Substitutions in an antibody Fv against a LytTR family protein

The target is a LytTR family DNA-binding domain-containing protein from Oscillospiraceae, or possibly one domain of it.

Target sequence: MPKNNLETKLTAAITDAAKLIELEAGQEYTIQTANHMEKIPYKDIFYIQRDGKNSSIVSSVGTSKVRKSLQRVFDELNAPEFIFIDRGYIVNIVQIMKVSDSIAILKNGDQLPISRSHLQEVKRQINQFWGAHI

Starting Fv: VH: QVQLVQSGSELKKPGASVKVSCKASGYTFKDYDINWVRQAPGQGLEWMGWIDPDTGETTYAQGFTGRFVFSLDTSVSTAYLQISSLKAEDTAVYYCARAMYTFDEDDDDEGGLDVWGQGTTVTVSS VL: DIQMTQSPSTLSASVGDRVTITCRASQSVIKYLAWYQQKPGKAPKLLIYKASTLQSGVPSRFSGSGSGTEFTLTISSLQPDDFATYYCQQYGGDLWTFGQGTKLEIK

Structure prediction before any mutation:
């Protein structure tokens, strides 16, 4: 086999693996303002809640506020594990332990309401995500 | 009717200070950030930063972190831009503008600058 | 800072023409881009926000499109009132920036 063909294939595989590791290990929500810098790993986020002009990001290390709409935080997260369950709540599916009728129960014990208009889509997305990642 | 009304034109000498006012009416002053935008003669628009009338929090664009100060008097729904140690290059029209935030149940998103003051011309000459 | 580059800088057109103005960001602003119209001696007027949402009271001949780093403002049939300078503005970063402007002139 030509040495350059094997070396090219190996380099491509290493590059693909490095990208995959970054996606799995390095997904973080970055907060950077003039007065504050913070990075929150997606895996540590339980949910994001509307808080007037702010969004409150509830994670394992506490609550962080950003001066951004809930929709904007959703767009910035840009990851399939985050879903709206209500107009005022984005939940991390990975953190859901149980869904009972219209209540999402999280691993930290928090219970979040799922609005009637979101319920069917939320169940569909959770089933899809759990099927692909469990 | 929603509007922002600014104070009148100013003629200043280098080294002086100026305080431009921006009075809001027709809406709840605390609900919307006030932005300041500069436009030098014959030039484009330059974002200077914003102030939150609810919290007093400010953000200044790069280049505006020194001599430029945003402040408020919420009792009269008024925002202020103060420029100290005026220089000739501070000659410009200064606008205040309201940032659109939507956080109701059907439209939870951020908008642009939807309401503008008429502008205040500040001229700095020796 | 996110740099915003508009093209063209000046555009000559006739009433009835379809015109397109382009705005490019140095990094993604997702959909957080607004377009403004400014006439001489007047404050800017918001036309479009969230890249494609038409502001209330703005004629439907104005439209916006794009996401990420490439955005366009289109006027489908130019009217006499549309001769002005147009600015894009990103609000996707923590510090906001305007494009340098596009002057739309009568041919």
């Amino acid at each position: 086999m030509p040495k350059n063909n094997l070396e090219t294939k190996l380099t491509a595989a290493i590059t693909d693996a490095a990208k995959l590791i970054e996606l799995e290990a390095g997904q973080e929500y970055t907060i950077q303002t003039a007065n504050h810098m913070e990075k929150i790993p997606y895996k540590d986020i339980f949910y994001i809640q509307r808080d007037g002009k702010n969004s409150s990001i509830v994670s394992s290390v506490g609550t962080s506020k950003v001066r951004k709409s809930l929709q904007r935080v959703f767009d910035e997260l840009n990851a399939p594990e985050f879903i709206f369950i209500d107009r005022g709540y984005i939940v991390n599916i990975v953190q859901i332990m149980k869904v009972s009728d219209s209540i999402a129960i999280l691993k930290n014990g928090d219970q979040l309401p799922i609005s009637r208009s979101h319920l069917q889509e939320v169940k569909r997305q959770i089933n899809q995500f759990w099927g692909a990642h469990i | 009717q929603v509007q922002l009304v600014q104070s009148g034109s100013e003629l200043k000498k280098p080294g002086a200070s100026v305080k431009v006012s921006c009075k809001a009416s027709g809406y709840t002053f605390k609900d919307y950030d006030i932005n300041w935008v500069r436009q030098a003669p014959g030039q484009g628009l330059e974002w200077m930063g914003w102030i939150d009338p609810d919290t007093g929090e400010t953000t200044y664009a790069q280049g505006f972190t020194g001599r430029f100060v945003f402040s408020l008097d919420t009792s009269v729904s008024t925002a202020y831009l103060q420029i100290s140690s005026l220089k000739a290059e501070d000659t410009a029209v200064y606008y205040c503008a309201r940032a659109m935030y939507t956080f109701d149940e059907d439209d939870d998103d951020e908008g642009g600058l939807d309401v503008w003051g008429q502008g205040t011309t500040v001229t700095v000459s020796s | 800072d996110i740099q915003m580059t508009q093209s063209p800088s000046t555009l000559s057109a006739s009433v009835g023409d379809r015109v397109t103005i382009t705005c490019r960001a140095s990094q993604s602003v997702i959909k957080y881009l607004a377009w403004y119209q400014q006439k001489p001696g007047k404050a800017p007027k918001l036309l479009i926000y969230k890249a494609s949402t038409l502001q209330s009271g703005v004629p439907s001949r104005f439209s916006g499109s794009g996401s990420g780093t490439e955005f366009t403002l289109t006027i489908s049939s130019l009217q006499p009132d549309d001769f002005a300078t147009y600015y894009c503005q990103q609000y996707g970063g923590d510090l906001w920036t305007f494009g340098q402007g596009t002057k739309l002139e009568i041919k």

The site spans helical residues Q71, R72, D75 and E76, strand residues Q32, T33 and R50, and loop residues A34, N35, K53, R67, K68, S69 and R87. Target residues carry no prefix, while H: and L: mark the binder's heavy and light chains, each numbered sequentially. At the start, acidic heavy-chain residues meet the site's many basic side chains, and the light chain lies against the helix.

The structures and all changes in binding described here are computed by a structure prediction model rather than measured. Each trial modifies the running best, initially the starting Fv.

What happens when L:Y32F removes a hydroxyl from CDR-L1? Predicted affinity is far lower. L:Y32 rests against R72 and hydrogen bonds to D75, whereas the variant cannot be placed reliably on the target. Since phenylalanine keeps the ring, the hydroxyl's bond to D75 is the likely loss that matters. Tyrosine stays.

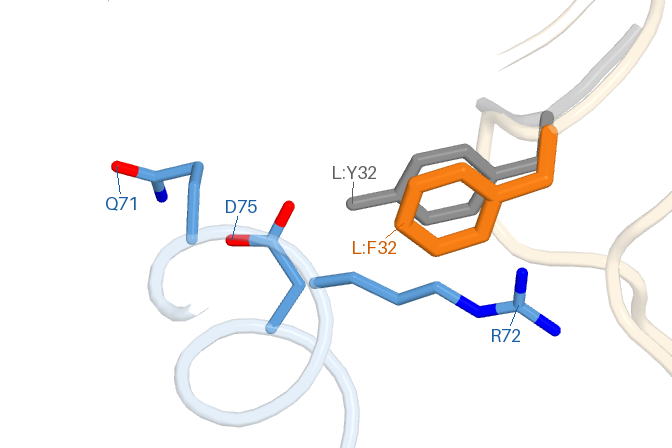
L:Y32F near Q71, R72 and D75, with the old side chain gray, the new one orange and target residues blue. In every panel, a dashed line is a polar contact in that particular model; some don't hold up in repeat predictions, and the text doesn't count them.

How does H:D31I/H:E105R, replacing acids in CDR-H1 and CDR-H3, affect binding? Predicted affinity is about the same, and the pair is not kept. H:D31 only grazes K53, while H:I31 hydrogen bonds to it through the backbone. H:R105 loses the backbone hydrogen bond that H:E105 makes to R87, and H:D109 comes close to the like-charged D75. Gains and losses may cancel.

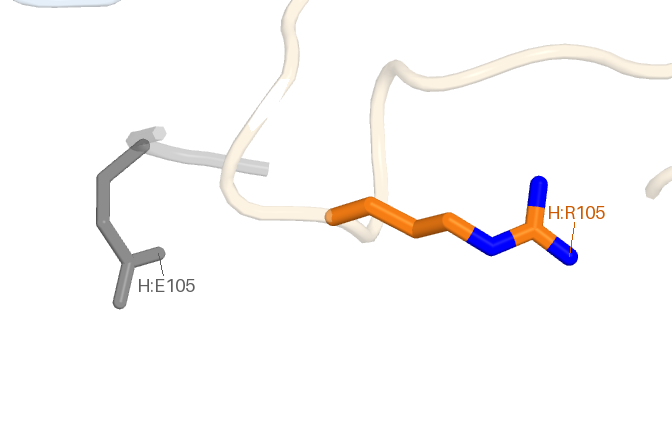
H:E105R, with the old binder overlaid on the new pose and no target residue near enough to draw.

What if H:E105Y/L:K31F puts aromatic rings in CDR-H3 and CDR-L1? This is predicted to diminish binding greatly, so the starting Fv remains the running best. Originally the H:E105 backbone bonds to R87 and L:K31 forms a salt bridge with D75; the variant has no dependable bound structure. Phenylalanine cannot pair with the charge of D75, a plausible cause, although the trial does not separate the two substitutions.

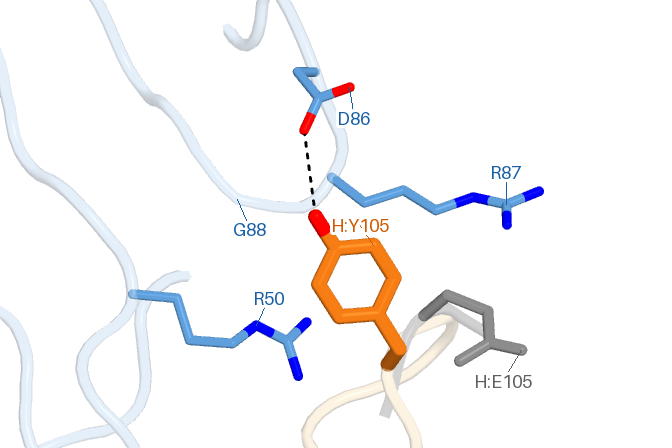
H:E105Y with target residues R50, D86, R87 and G88.

Does shrinking a CDR-H2 side chain with H:W50A make a difference? Predicted binding is essentially unchanged, and tryptophan stays. Its ring lies against R67, while alanine makes no lasting contact. That packing appears dispensable, perhaps because H:D33 and H:D52 also hold R67 through salt bridges.

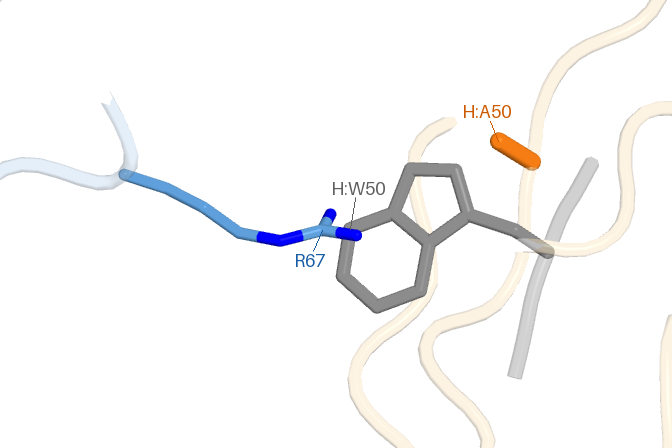
H:W50A beside target residue R67.

What follows from L:D94F, exchanging an acid for a ring in CDR-L3? It is predicted to boost binding and enters the running best. Aspartate only brushes Q32, T33 and K68, whereas phenylalanine settles against Q32 and T33. A broad nonpolar side chain probably covers this strand surface better than a small charged one that prefers water.

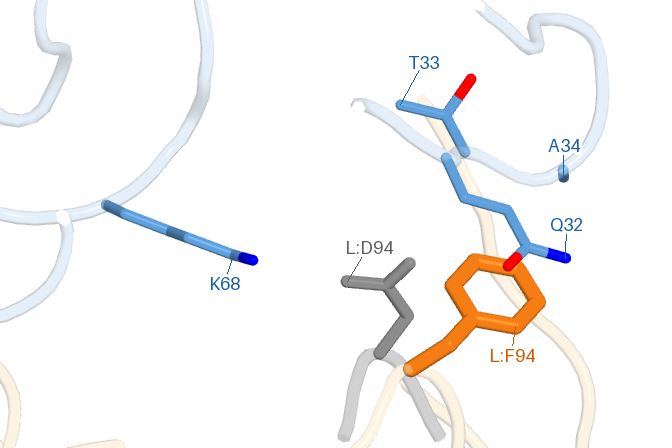
L:D94F with target residues Q32, T33, A34 and K68.

How does the design fare with H:D109N/L:Y32W, an amide in CDR-H3 and a larger ring in CDR-L1? Predicted affinity is lower, and neither is retained. H:D109, which touches Q71 in the starting Fv, has no stable contact in the running best, and nor does its replacement. L:W32 still lies against R72 but lacks the hydrogen bond to D75. That loss may outweigh a new contact between L:F94 and A34, though an effect of H:D109N cannot be excluded.

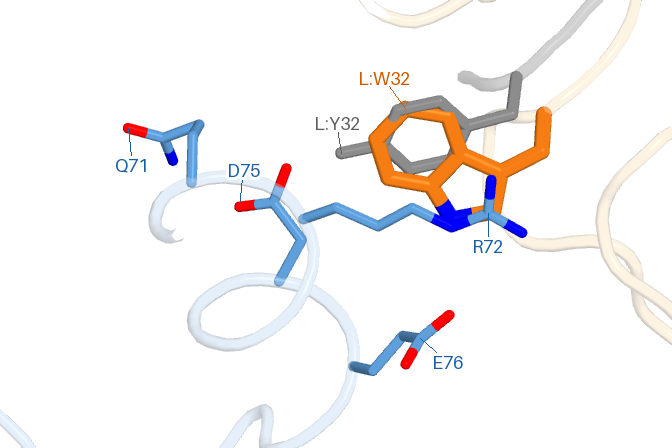
L:Y32W with target residues Q71, R72, D75 and E76.

What do H:T59N/L:I30V, in CDR-H2 and CDR-L1, do together? They are predicted to diminish binding and are dropped. H:N59 loses threonine's faint contact with A34. L:I30 sits against both D75 and E76, but the shorter valine hardly reaches D75. Reduced coverage of the helix is a reasonable explanation, with each substitution's share unknown. H:D108 gains packing against R50, apparently without making up the difference.

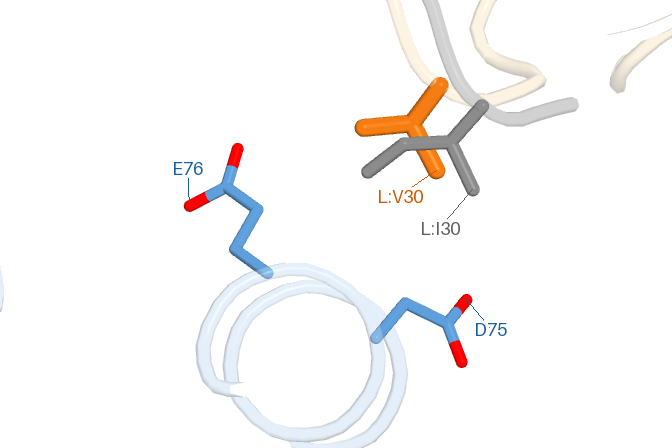
L:I30V beside target residues D75 and E76.

What comes of shortening a CDR-H3 acid with H:E110D? Predicted affinity holds roughly level, and glutamate stays. H:E110 hydrogen bonds to the S69 backbone and forms a salt bridge with R72, while aspartate only skims K68, S69 and R72. The contacts do not explain this tolerance, though a negative charge near these basic residues may be enough.

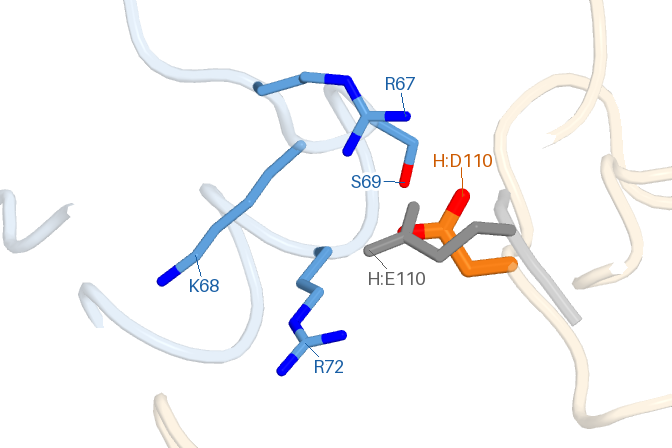
H:E110D with target residues R67, K68, S69 and R72.

And if H:E110Q/L:I30Y neutralizes that acid and adds a ring to CDR-L1? The result is a much lower predicted affinity, leaving the running best unchanged. No trustworthy complex emerges. Glutamine cannot reproduce the salt bridge to R72, and tyrosine may be too bulky for isoleucine's place against D75 and E76. Either or both could be responsible.

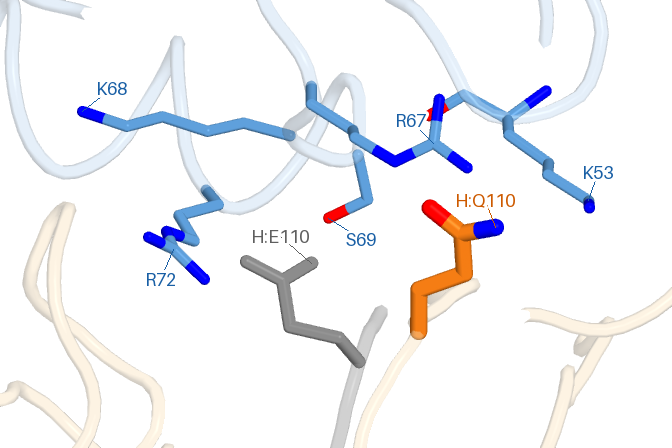
H:E110Q with target residues K53, R67, K68, S69 and R72.

What is the effect of L:Y32Q/L:F94I, replacing two light-chain aromatics? The pair is predicted to diminish binding sharply and is discarded. The old residues engage R72 and D75 on the helix and Q32 and T33 on the strand; the variant's placement is too uncertain to assign contacts. Glutamine can hydrogen bond but lacks tyrosine's ring and reach, and isoleucine offers no flat face, so both patches may suffer.

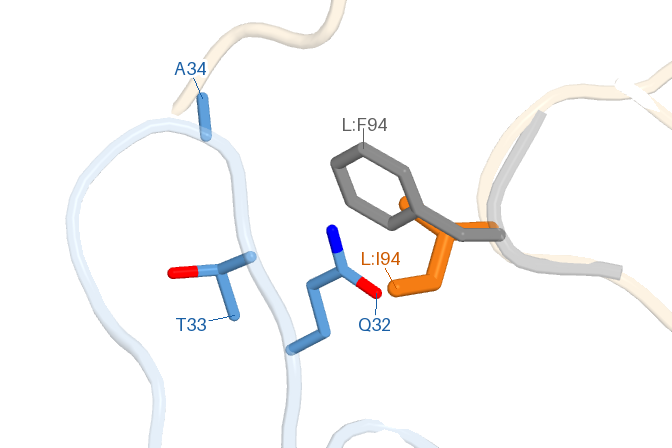
L:F94I near Q32, T33 and A34, with the variant overlaid on the earlier design's pose.

How does L:Y32A behave on its own? Predicted affinity is far lower, so tyrosine is retained. The model finds no convincing bound arrangement, and a methyl group could neither cover R72 nor bond to D75. Together with the other replacements here, this suggests that the position needs both the ring and its hydroxyl.

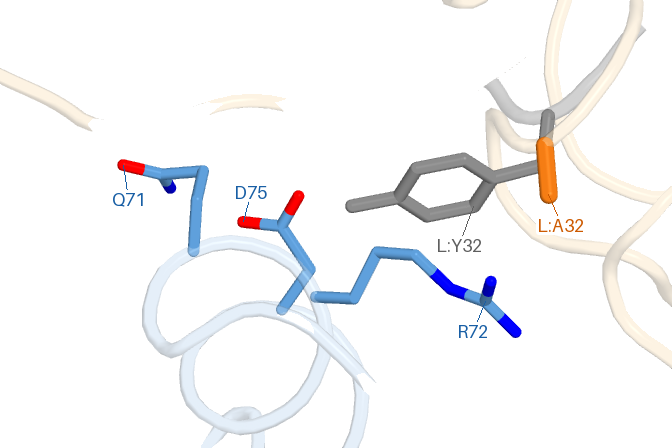
L:Y32A with target residues Q71, R72 and D75.

What about H:Y101N, trading a CDR-H3 ring for a small amide? Predicted affinity is higher, and this variant becomes the running best. Tyrosine leans on K53, yet asparagine has no persistent target contact. Elsewhere H:F103 comes to rest on S69 and L:F94 on A34, while H:D52 stops packing against R67 but keeps its salt bridges. Asparagine's own contacts do not explain the gain, which may come from the loops settling differently.

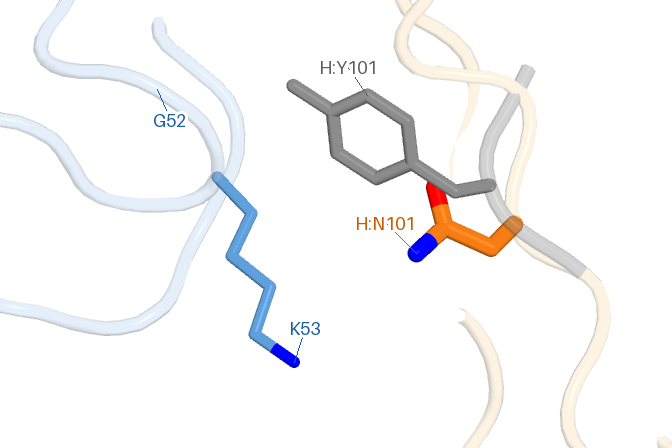
H:Y101N beside target residues G52 and K53.

Where does H:D52E/H:E57L lead, lengthening one CDR-H2 acid and replacing another with leucine? Together they are predicted to boost binding, and both are carried forward. H:D52 forms salt bridges with K53 and R67; H:E52 concentrates on R67, pairing with its charge and packing against it. H:E57 scarcely meets T33, whereas H:L57 nestles against A34 and N35. H:D54 also gains a salt bridge to R67, while the H:W50 contact with R67 and the H:E105 backbone bond to R87 disappear. Better charge pairing and added nonpolar contact may both contribute, but neither substitution is tested alone.

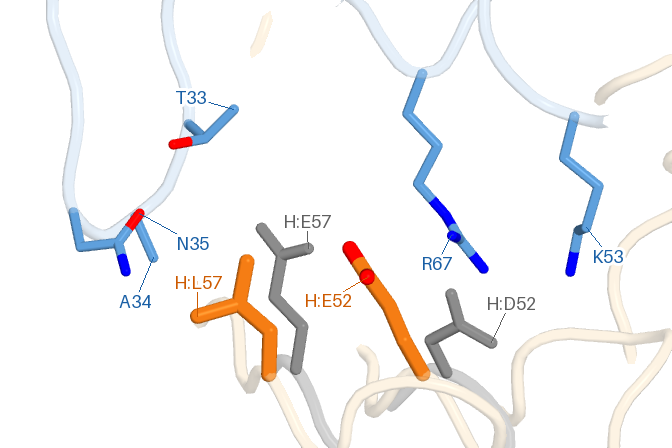
H:D52E/H:E57L with target residues T33, A34, N35, K53 and R67.

What does a small polar residue in CDR-L3, L:F94S, bring? It lowers predicted affinity, so phenylalanine stays. The ring covers Q32 and T33, while serine makes only glancing contact with Q32. As with the original aspartate, a short polar side chain seems unable to make use of this surface.

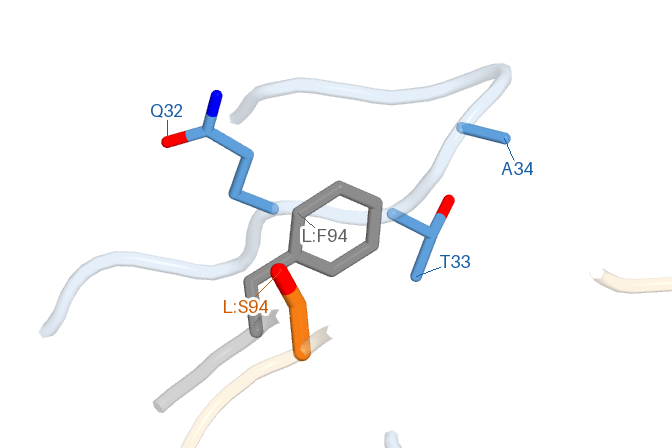
L:F94S with target residues Q32, T33 and A34.

The best design overall carries H:D52E/H:E57L/H:Y101N/L:D94F. Its predicted affinity is far higher than that of the starting Fv, and its interface is modelled with moderate confidence.

Final Fv: VH: QVQLVQSGSELKKPGASVKVSCKASGYTFKDYDINWVRQAPGQGLEWMGWIEPDTGLTTYAQGFTGRFVFSLDTSVSTAYLQISSLKAEDTAVYYCARAMNTFDEDDDDEGGLDVWGQGTTVTVSS VL: DIQMTQSPSTLSASVGDRVTITCRASQSVIKYLAWYQQKPGKAPKLLIYKASTLQSGVPSRFSGSGSGTEFTLTISSLQPDDFATYYCQQYGGFLWTFGQGTKLEIK

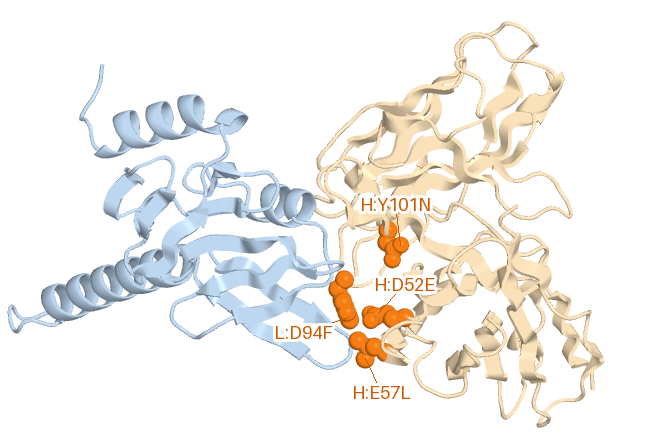
The final complex, with the target pale blue, the binder pale orange and side chains that differ from the start as orange spheres.

At the target's helix, the predictions favor tyrosine at L:32 most clearly, with its ring on R72 and its hydroxyl bonded to D75. Around it, they favor keeping isoleucine at L:30 against D75 and E76, a positive charge at L:31 for D75, and an acid at H:110 near S69 and R72, although the losses at these positions come from paired substitutions. The backbones of L:Y91 and L:G92 also hold R72.

For the basic loops, the favored design supplies acids: H:D33, H:E52 and H:D54 around R67, H:D54 also at K53, and H:D106 at R87. K53 additionally meets the H:F103 ring and the H:D31 backbone. The stretch from Q32 to N35 appears to suit sizeable nonpolar side chains, namely phenylalanine at L:94 and, less certainly, leucine at H:57.

The predictions argue against replacing L:Y32, placing a small polar residue at L:94, or stripping the charged partners from R72 and D75. They do not favor bulk everywhere, since the ring at H:50 appears optional and asparagine is preferred to tyrosine at H:101.